Student: The target is a HEPN domain-containing protein from the Patescibacteria group: MPYKDKSADWLFFAESDLKTAKAAFKEKIYHIVCFHCHQTMEKSFKAVLARHQRQIPKIHFLAVLFASIVPLEKPKLPEEEVLFMDRFYFPTRYPDTLPGSLPEGLPDKADAAKALEIAEKTLALIKNLLAKKKL

The starting antibody Fv, numbered sequentially along each chain, is: VH: EVQLVESGGGLVQPGGSLRLSCAASGFTVNDYFIHWVRQAPGKGLEWVASIYALNRVTYYADSVKGRFTISADTSKNTAYLQMNSLRAEDTAVYYCARLGYYPQGIRLDYWGQGTLVTVSS VL: DIQMTQSPSSLSASVGDRVTITCRASQSISNFLAWYQQKPGKAPKLLIYSASTLASGVPSRFSGSRSGTDFTLTISSLQPEDFATYYCQQLSLTMRATFGQGTKVEIK

Here is the predicted structure of the unmutated complex.
């Protein structure tokens, strides 16, 4: 049986997160915007791993995911933007009270707008990279 | 409690080989990049190699490319550094360290105590 | 590769002195810089990461700052246990890393 390429599934869910983030921005729910922008980037990176038949980590840290995909596809993403987005996943030993929160409180409109810009750019970049014929 | 313990150092002739081990406890090696950093006697720190075991992603310093191979055995929670074609300038204490990222930011948060490699005729 | 130029290479200071150590990156590295302390015969110990974030358990007399490509470690009031060698380290998300040459802090 040929290996099933799940990269399209990951990209579909990344797109769903981006659409949700845009809707949340209209409703001014900025922590929800940032959470779904983080999820857009996470799933975009996991799509690269899936295309290259790599085991998908059960982690949410974008820095580690990014480092694991660089040798595979070399995405043109500023490292500072990856680290900015990584801020919006805040794991605890108990469930978070508010997804997309920061240690110092809730993100504002400027954070959410920046997160949307980065997430949209990331998804578009990864879709383009994965549309090319793989060796 | 997070711990890293290096082993496998020793005296070896130029051109020889050694394999270093980095046994991890208190965390799963699969979840982190593991780094090797060396220090020649009386000198500073030099990054050597890194691995993310789950995905078999590796990075090497130019000074060791083609001679050293980093690997991991996830069933033993251990990373390895295979050192071939050893030279006198490879003489150093070799540390392994974990790349921490929780809750935010990347850094080498835990280090082993090091293992000495001496390359001498 | 990115070069990290650390200065001074050594300094002599007395307990209670304010000590400043600098690192300069050869190109922009954002805040991807850590500071480590190493005592003779011991492994390095993380002090500061992300240029200015104090690691857990590190005394508040240590601080870090960034101005462009220049990074500073400050010890506000030097203590006897602070006599050690200090290293800066850049680490990019491509995992290539570069350490500064080190600064040995000695008792005057």
């Amino acid at each position: 049986m040929p290996y099933k390429d799940k990269s399209a599934d990951w990209l579909f869910f990344a797109e769903s997160d981006l659409k949700t983030a845009k809707a949340a921005f209209k409703e001014k729910i900025y922590h929800i915007v940032c959470f779904h922008c983080h999820q857009t980037m996470e799933k975009s990176f996991k799509a690269v791993l899936a295309r290259h038949q790599r085991q998908i980590p059960k982690i949410h840290f974008l820095a580690v995911l990014f480092a694991s995909i660089v040798p595979l596809e070399k995405p043109k993403l500023p490292e500072e933007e990856v680290l900015f987005m990584d801020r919006f996943y805040f794991p605890t030993r108990y469930p978070d009270t508010l997804p997309g929160s920061l240690p110092e409180g809730l993100p504002d409109k400027a954070d959410a707008a920046k997160a949307l810009e980065i997430a949209e750019k990331t998804l578009a970049l990864i879709k383009n990279l994965l549309a090319k014929k793989k060796l | 409690e997070v711990q890293l313990v290096e082993s496998g150092g020793g005296l070896v002739q130029p051109g020889g080989s050694l394999r270093l081990s980095c046994a991890a406890s208190g965390f799963t090696v699969n979840d982190y990049f593991i780094h090797w950093v060396r220090q020649a006697p009386g000198k500073g720190l030099e990054w050597v190699a890194s691995i993310y075991a789950l995905n078999r992603v590796t990075y090497y310093a130019d000074s060791v490319k083609g001679r050293f191979t980093i690997s991991a055995d996830t069933s033993k929670n251990t990373a390895y550094l295979q050192m071939n074609s050893l030279r006198a300038e490879d003489t150093a204490v070799y540390y392994c360290a974990r790349l921490g990222y929780y809750p935010q930011g990347i850094r080498l948060d835990y280090w082993g105590q090091g293992t000495l490699v001496t390359v001498s005729s | 590769d990115i070069q990290m130029t650390q200065s001074p290479s050594s300094l002599s200071a007395s307990v209670g002195d304010r000590v400043t150590i600098t690192c300069r990156a050869s190109q922009s590295i954002s805040n991807f810089l850590a500071w480590y302390q190493q005592k003779p015969g011991k492994a390095p110990k993380l002090l500061i990461y992300s240029a200015s974030t104090l690691a857990s358990g590190v005394p508040s007399r240590f601080s870090g700052s960034r101005s462009g490509t220049d990074f500073t470690l400050t010890i506000s009031s030097l203590q006897p246990e602070d006599f050690a060698t200090y290293y800066c380290q850049q680490l990019s998300l491509t995992m290539r890393a570069t350490f500064g040459q080190g600064t040995k802090v000695e008792i005057k």

Tutor: All structures and binding outcomes here are computed predictions rather than measurements.

Student: Does changing VH tyrosine 102 to serine leave binding unchanged?

Tutor: No, predicted binding goes up. In CDR-H3, the tyrosine lies against target Phe61 and Pro91 and hydrogen-bonds to the Pro91 backbone, whereas serine only grazes Phe61. VH Gln104 also stops packing against target Arg87. However, VH Pro103 now meets Phe61, and VL Ser92 hydrogen-bonds to target Glu79. Removing the bulky ring may let its neighbors settle better. This candidate becomes the baseline.

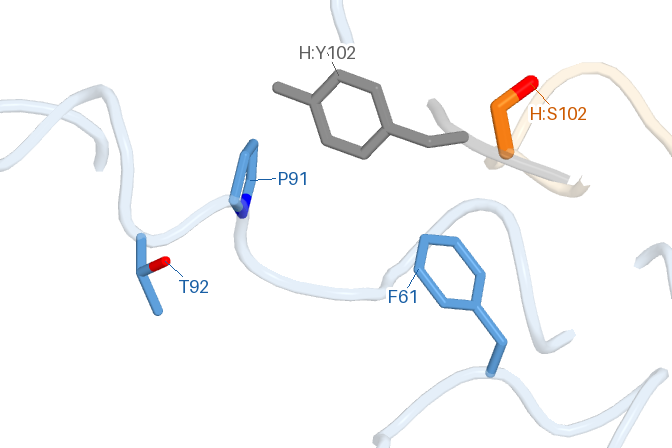
VH tyrosine 102 to serine near target Phe61, Pro91 and Thr92, with the old side chain gray, the new one orange and target residues blue. Each close-up shows one of several predicted models, with close polar atoms joined by dashes; the discussion ignores those that don't recur across predictions.

Student: With VH asparagine 55 to valine, is the target bound more or less avidly?

Tutor: More avidly, by prediction. This CDR-H2 position keeps its backbone hydrogen bond to target Arg54, and valine trades packing on that arginine for Leu49 and Pro57. VH Arg56 gains a backbone hydrogen bond to Arg54, despite their like charges, while VL Leu93 loses target Leu83. A compact, branched side chain probably suits the nonpolar patch. Valine joins the baseline.

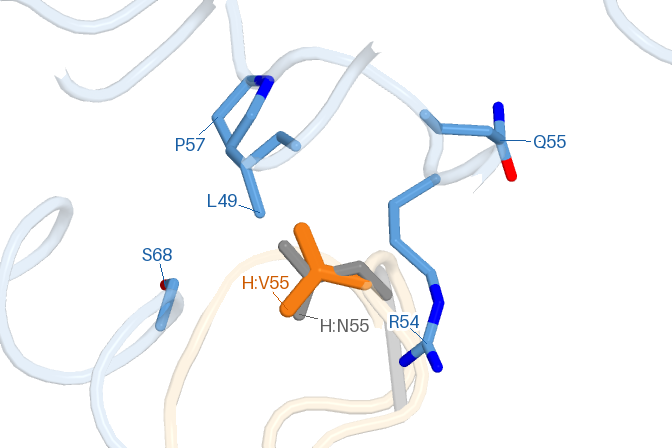
VH asparagine 55 to valine, with target Leu49, Arg54, Pro57 and Ser68.

Student: Should I prioritize VH tyrosine 52 to glycine?

Tutor: No, predicted binding falls, so the baseline stays. This CDR-H2 ring rests on target Pro57 and Val64, and glycine, having no side chain, makes no lasting contact. VH Val55 picks up target Ser68, but that seems poor compensation for the lost nonpolar surface.

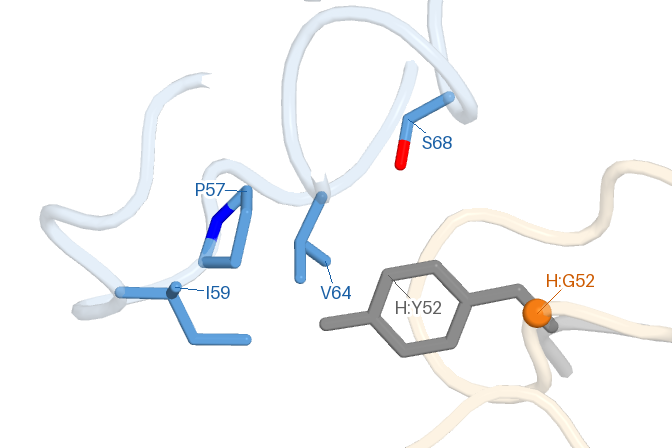
VH tyrosine 52 to glycine, with target Pro57, Ile59, Val64 and Ser68.

Student: Is binding impaired by VH leucine 54 to tyrosine?

Tutor: No, it is predicted to be roughly preserved. Leucine in CDR-H2 contacts Gln55 and Pro57 on a target loop. Tyrosine keeps both and adds Ile56, so there appears to be room for a ring but little reward. The baseline keeps leucine.

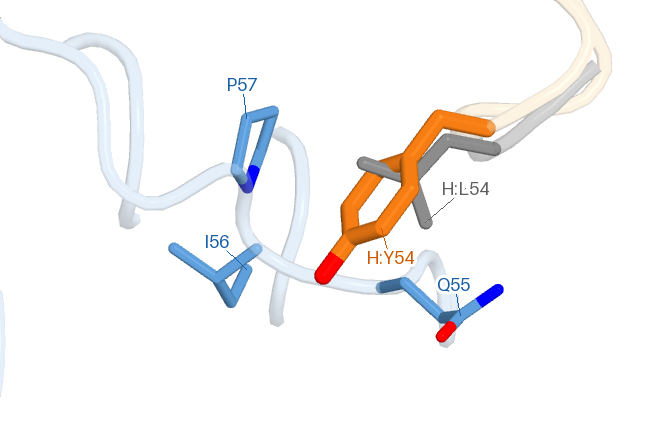
VH leucine 54 to tyrosine, with target Gln55, Ile56 and Pro57.

Student: Would VH valine 55 to threonine tighten or loosen the grip?

Tutor: Neither, the predictions suggest. Threonine has nearly valine's shape and retains its contacts with target Leu49, Pro57 and Arg54. Its hydroxyl allows a new hydrogen bond to target Ser68, and VL Leu93 regains Leu83, but VH Arg56 loses its backbone bond to Arg54. These shifts may cancel out. Valine stays.

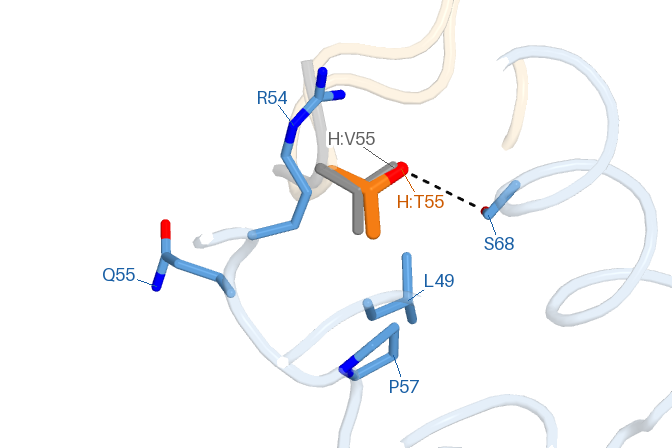
VH valine 55 to threonine, with target Leu49, Arg54, Pro57 and Ser68.

Student: Does VH tyrosine 101 to phenylalanine leave binding unchanged?

Tutor: Yes, predicted binding is about the same. Either ring at this CDR-H3 position sits against target Phe61 and Val64, which suggests that the hydroxyl contributes little. The baseline keeps tyrosine.

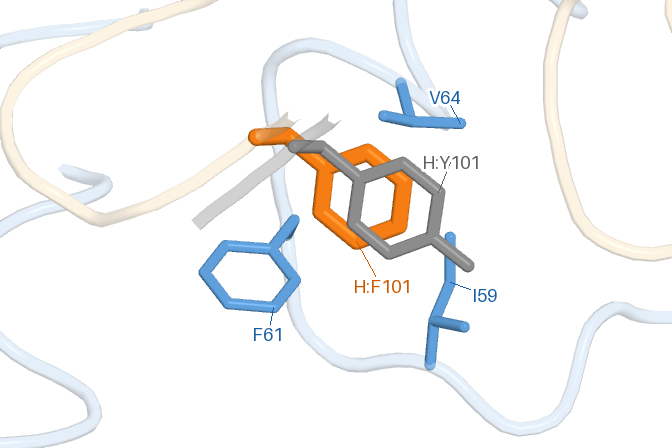
VH tyrosine 101 to phenylalanine, with target Ile59, Phe61 and Val64.

Student: Does VL leucine 93 to glutamate give more or less avid binding than the baseline?

Tutor: Far less avid, by prediction, and it is not carried forward. This CDR-L3 leucine nestles among target Ala63, Phe66, Glu79 and Val82, all on helices, with a backbone hydrogen bond to Glu79. The candidate has no reliable modeled pose, so its contacts are unknown. A negative charge is plausibly unwelcome in a mostly nonpolar site beside another glutamate.

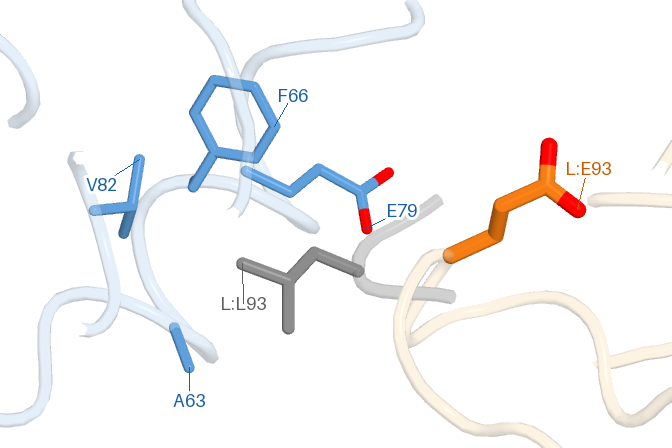
VL leucine 93 to glutamate, with the candidate laid onto the baseline's pose beside target Ala63, Phe66, Glu79 and Val82.

Student: Is VH tyrosine 52 to valine worth prioritizing?

Tutor: No, predicted binding falls sharply, and tyrosine stays. Where the ring covers target Pro57 and Val64, valine merely brushes Val64, Ala67 and Ser68. The surrounding loop suffers too: VH Leu54 loses target Gln55, and VH Val55 and Arg56 lose their backbone bonds to target Arg54. Neither smaller residue stands in for the ring, and valine's branching may also disturb the loop, which could explain a larger drop than with glycine.

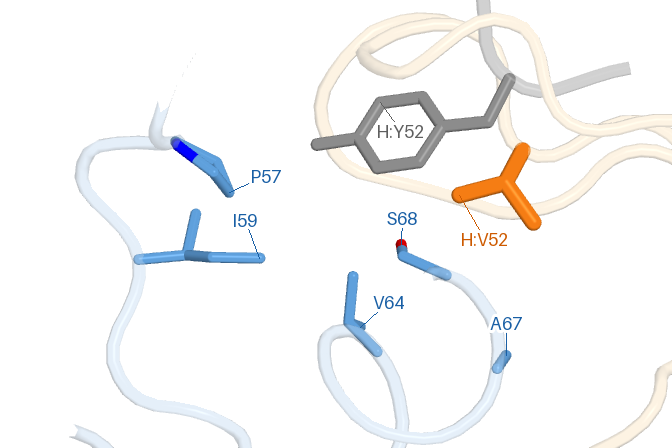
VH tyrosine 52 to valine, with target Pro57, Val64, Ala67 and Ser68.

Student: Is binding impaired by VL leucine 93 to alanine?

Tutor: Yes, it is predicted to weaken. Alanine keeps leucine's target partners and adds a hydrogen bond between its backbone and that of Ala67, but the pose shifts. CDR-H3 exchanges several contacts, and VL Phe32 loses target Glu79. The binder may be moving to fill the space leucine leaves, at a cost in overall fit. The baseline stands.

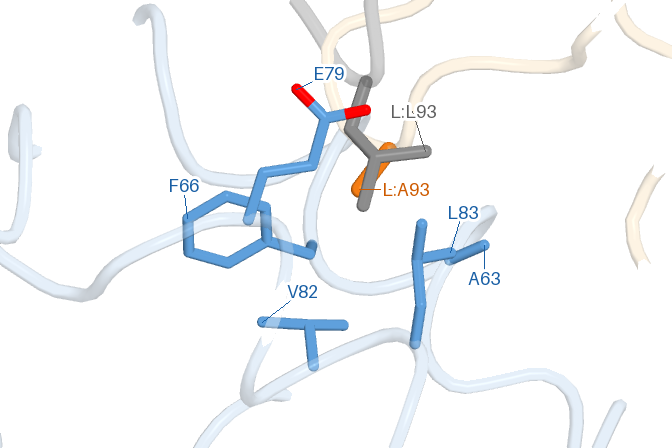
VL leucine 93 to alanine, with target Ala63, Phe66, Glu79 and Val82.

Student: Would VH leucine 54 to isoleucine tighten or loosen the grip?

Tutor: Neither, in the model. Both isomers lie against target Gln55 and Pro57. Together with the tyrosine candidate, this suggests a position tolerant of different shapes. Leucine remains.

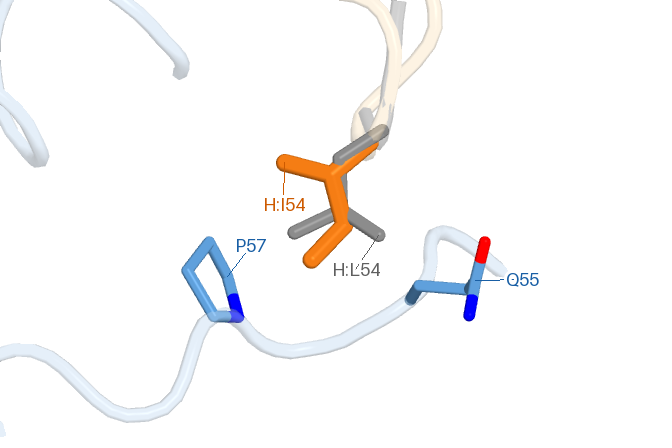
VH leucine 54 to isoleucine, with target Gln55 and Pro57.

Student: Does VL phenylalanine 32 to isoleucine leave binding unchanged?

Tutor: No, predicted binding rises. The CDR-L1 ring touches target Glu79 and Leu83, while isoleucine touches only Leu83, and VL Thr94 loses target Val70. These losses do not explain the gain, though a smaller aliphatic side chain may sit more comfortably on Leu83 without crowding the glutamate. Isoleucine enters the baseline.

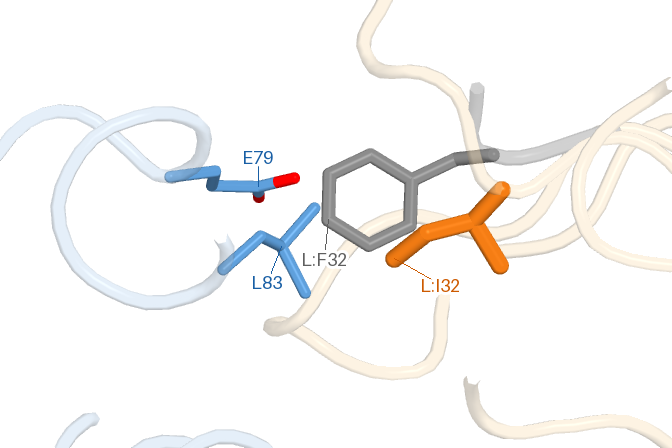
VL phenylalanine 32 to isoleucine, with target Glu79 and Leu83.

Student: With VL leucine 93 to phenylalanine, is the target bound more or less avidly?

Tutor: Less avidly, by prediction. The ring keeps leucine's contacts and reaches target Leu83 too, but neighboring VL Ser92 loses its hydrogen bond to target Glu79. Since alanine and glutamate also fare worse, the site seems to select for both size and nonpolar character. Leucine stays.

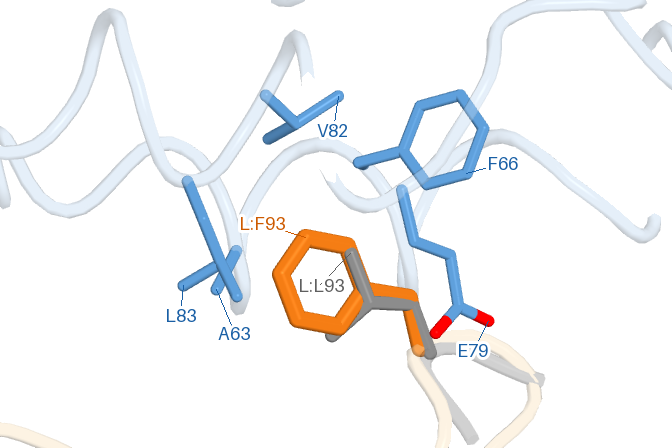
VL leucine 93 to phenylalanine, with target Phe66, Glu79, Val82 and Leu83.

Student: Should I prioritize VL serine 30 to aspartate?

Tutor: No, predicted binding drops steeply. This CDR-L1 serine only skims target Glu79, Glu80 and Leu83, and aspartate skims just Glu80. A few packing contacts even appear elsewhere. Repulsion from the two glutamates is a likely cause, since charge acts without close contact. The baseline keeps serine.

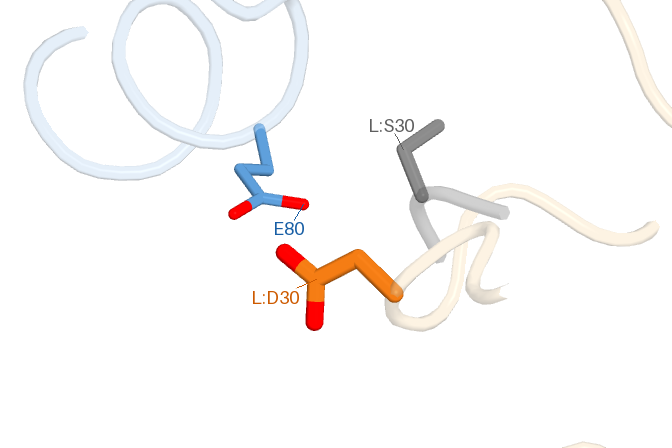
VL serine 30 to aspartate beside target Glu80, with the baseline laid onto the candidate's pose.

Student: Is binding impaired by VH phenylalanine 33 to methionine?

Tutor: No, it is expected to hold about level. The CDR-H1 ring contacts target Val64 and Ala67, and methionine retains only Ala67. Meanwhile, VH Val55 gains packing on target Arg54 and Ser68, and VH Val57 trades Ser68 for Leu72, which may offset the loss. Phenylalanine remains.

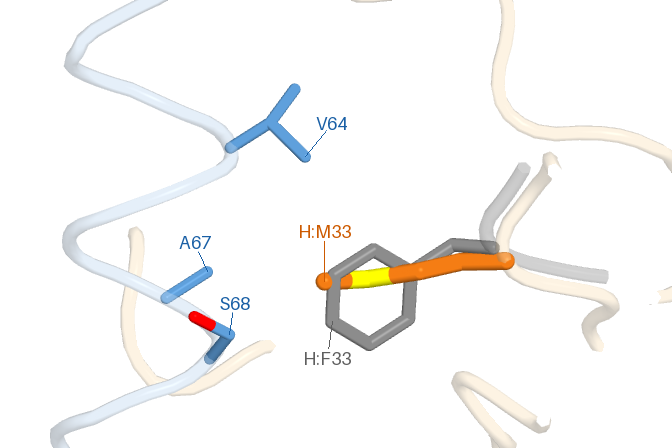
VH phenylalanine 33 to methionine, with target Val64, Ala67 and Ser68.

Student: On the current baseline, would VH tyrosine 101 to phenylalanine tighten or loosen the grip?

Tutor: Neither, by prediction, so tyrosine stays. Both rings now contact target Ile59 as well as Phe61 and Val64, and the hydroxyl again seems dispensable.

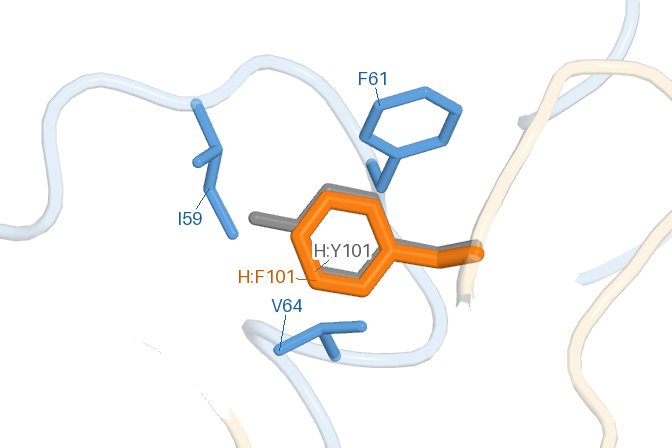
VH tyrosine 101 to phenylalanine, with target Ile59, Phe61 and Val64.

Student: Which design is best overall?

Tutor: The one combining VH tyrosine 102 to serine, VH asparagine 55 to valine and VL phenylalanine 32 to isoleucine. It has a confidently modeled interface and is predicted to bind far better than the start.

Its sequence is: VH: EVQLVESGGGLVQPGGSLRLSCAASGFTVNDYFIHWVRQAPGKGLEWVASIYALVRVTYYADSVKGRFTISADTSKNTAYLQMNSLRAEDTAVYYCARLGYSPQGIRLDYWGQGTLVTVSS VL: DIQMTQSPSSLSASVGDRVTITCRASQSISNILAWYQQKPGKAPKLLIYSASTLASGVPSRFSGSRSGTDFTLTISSLQPEDFATYYCQQLSLTMRATFGQGTKVEIK

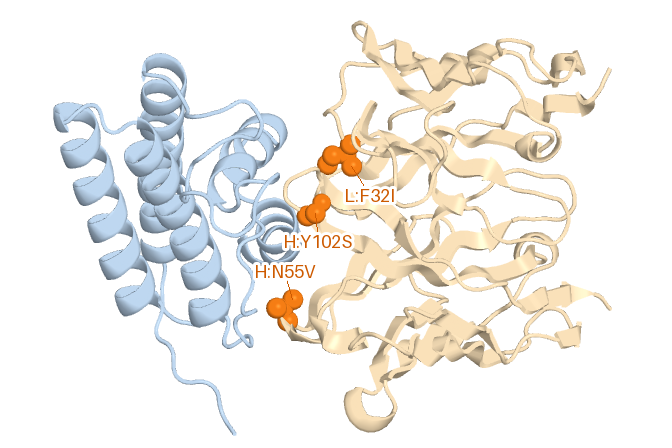
The final complex, with the target pale blue, the binder pale orange and the replaced side chains as orange spheres.

Student: What does this target want from a binder?

Tutor: The predictions favor well-fitted nonpolar side chains: tyrosine at VH 52 over target Pro57 and Val64, leucine at VL 93 among Ala63, Phe66 and Val82, and isoleucine at VL 32 against Leu83. VH 55 suits valine or threonine near target Leu49, and VH 101 takes either tyrosine or phenylalanine against Phe61. Serine at VH 102 is preferred to tyrosine, while VH 33 and 54 tolerate the replacements tried. Hydrogen bonds to target Arg54, Ala67 and Glu79 accompany this packing. The predictions argue against shrinking VH 52, making VL 93 smaller or bulkier, and placing acidic side chains at VL 30 or 93, near target Glu79 and Glu80.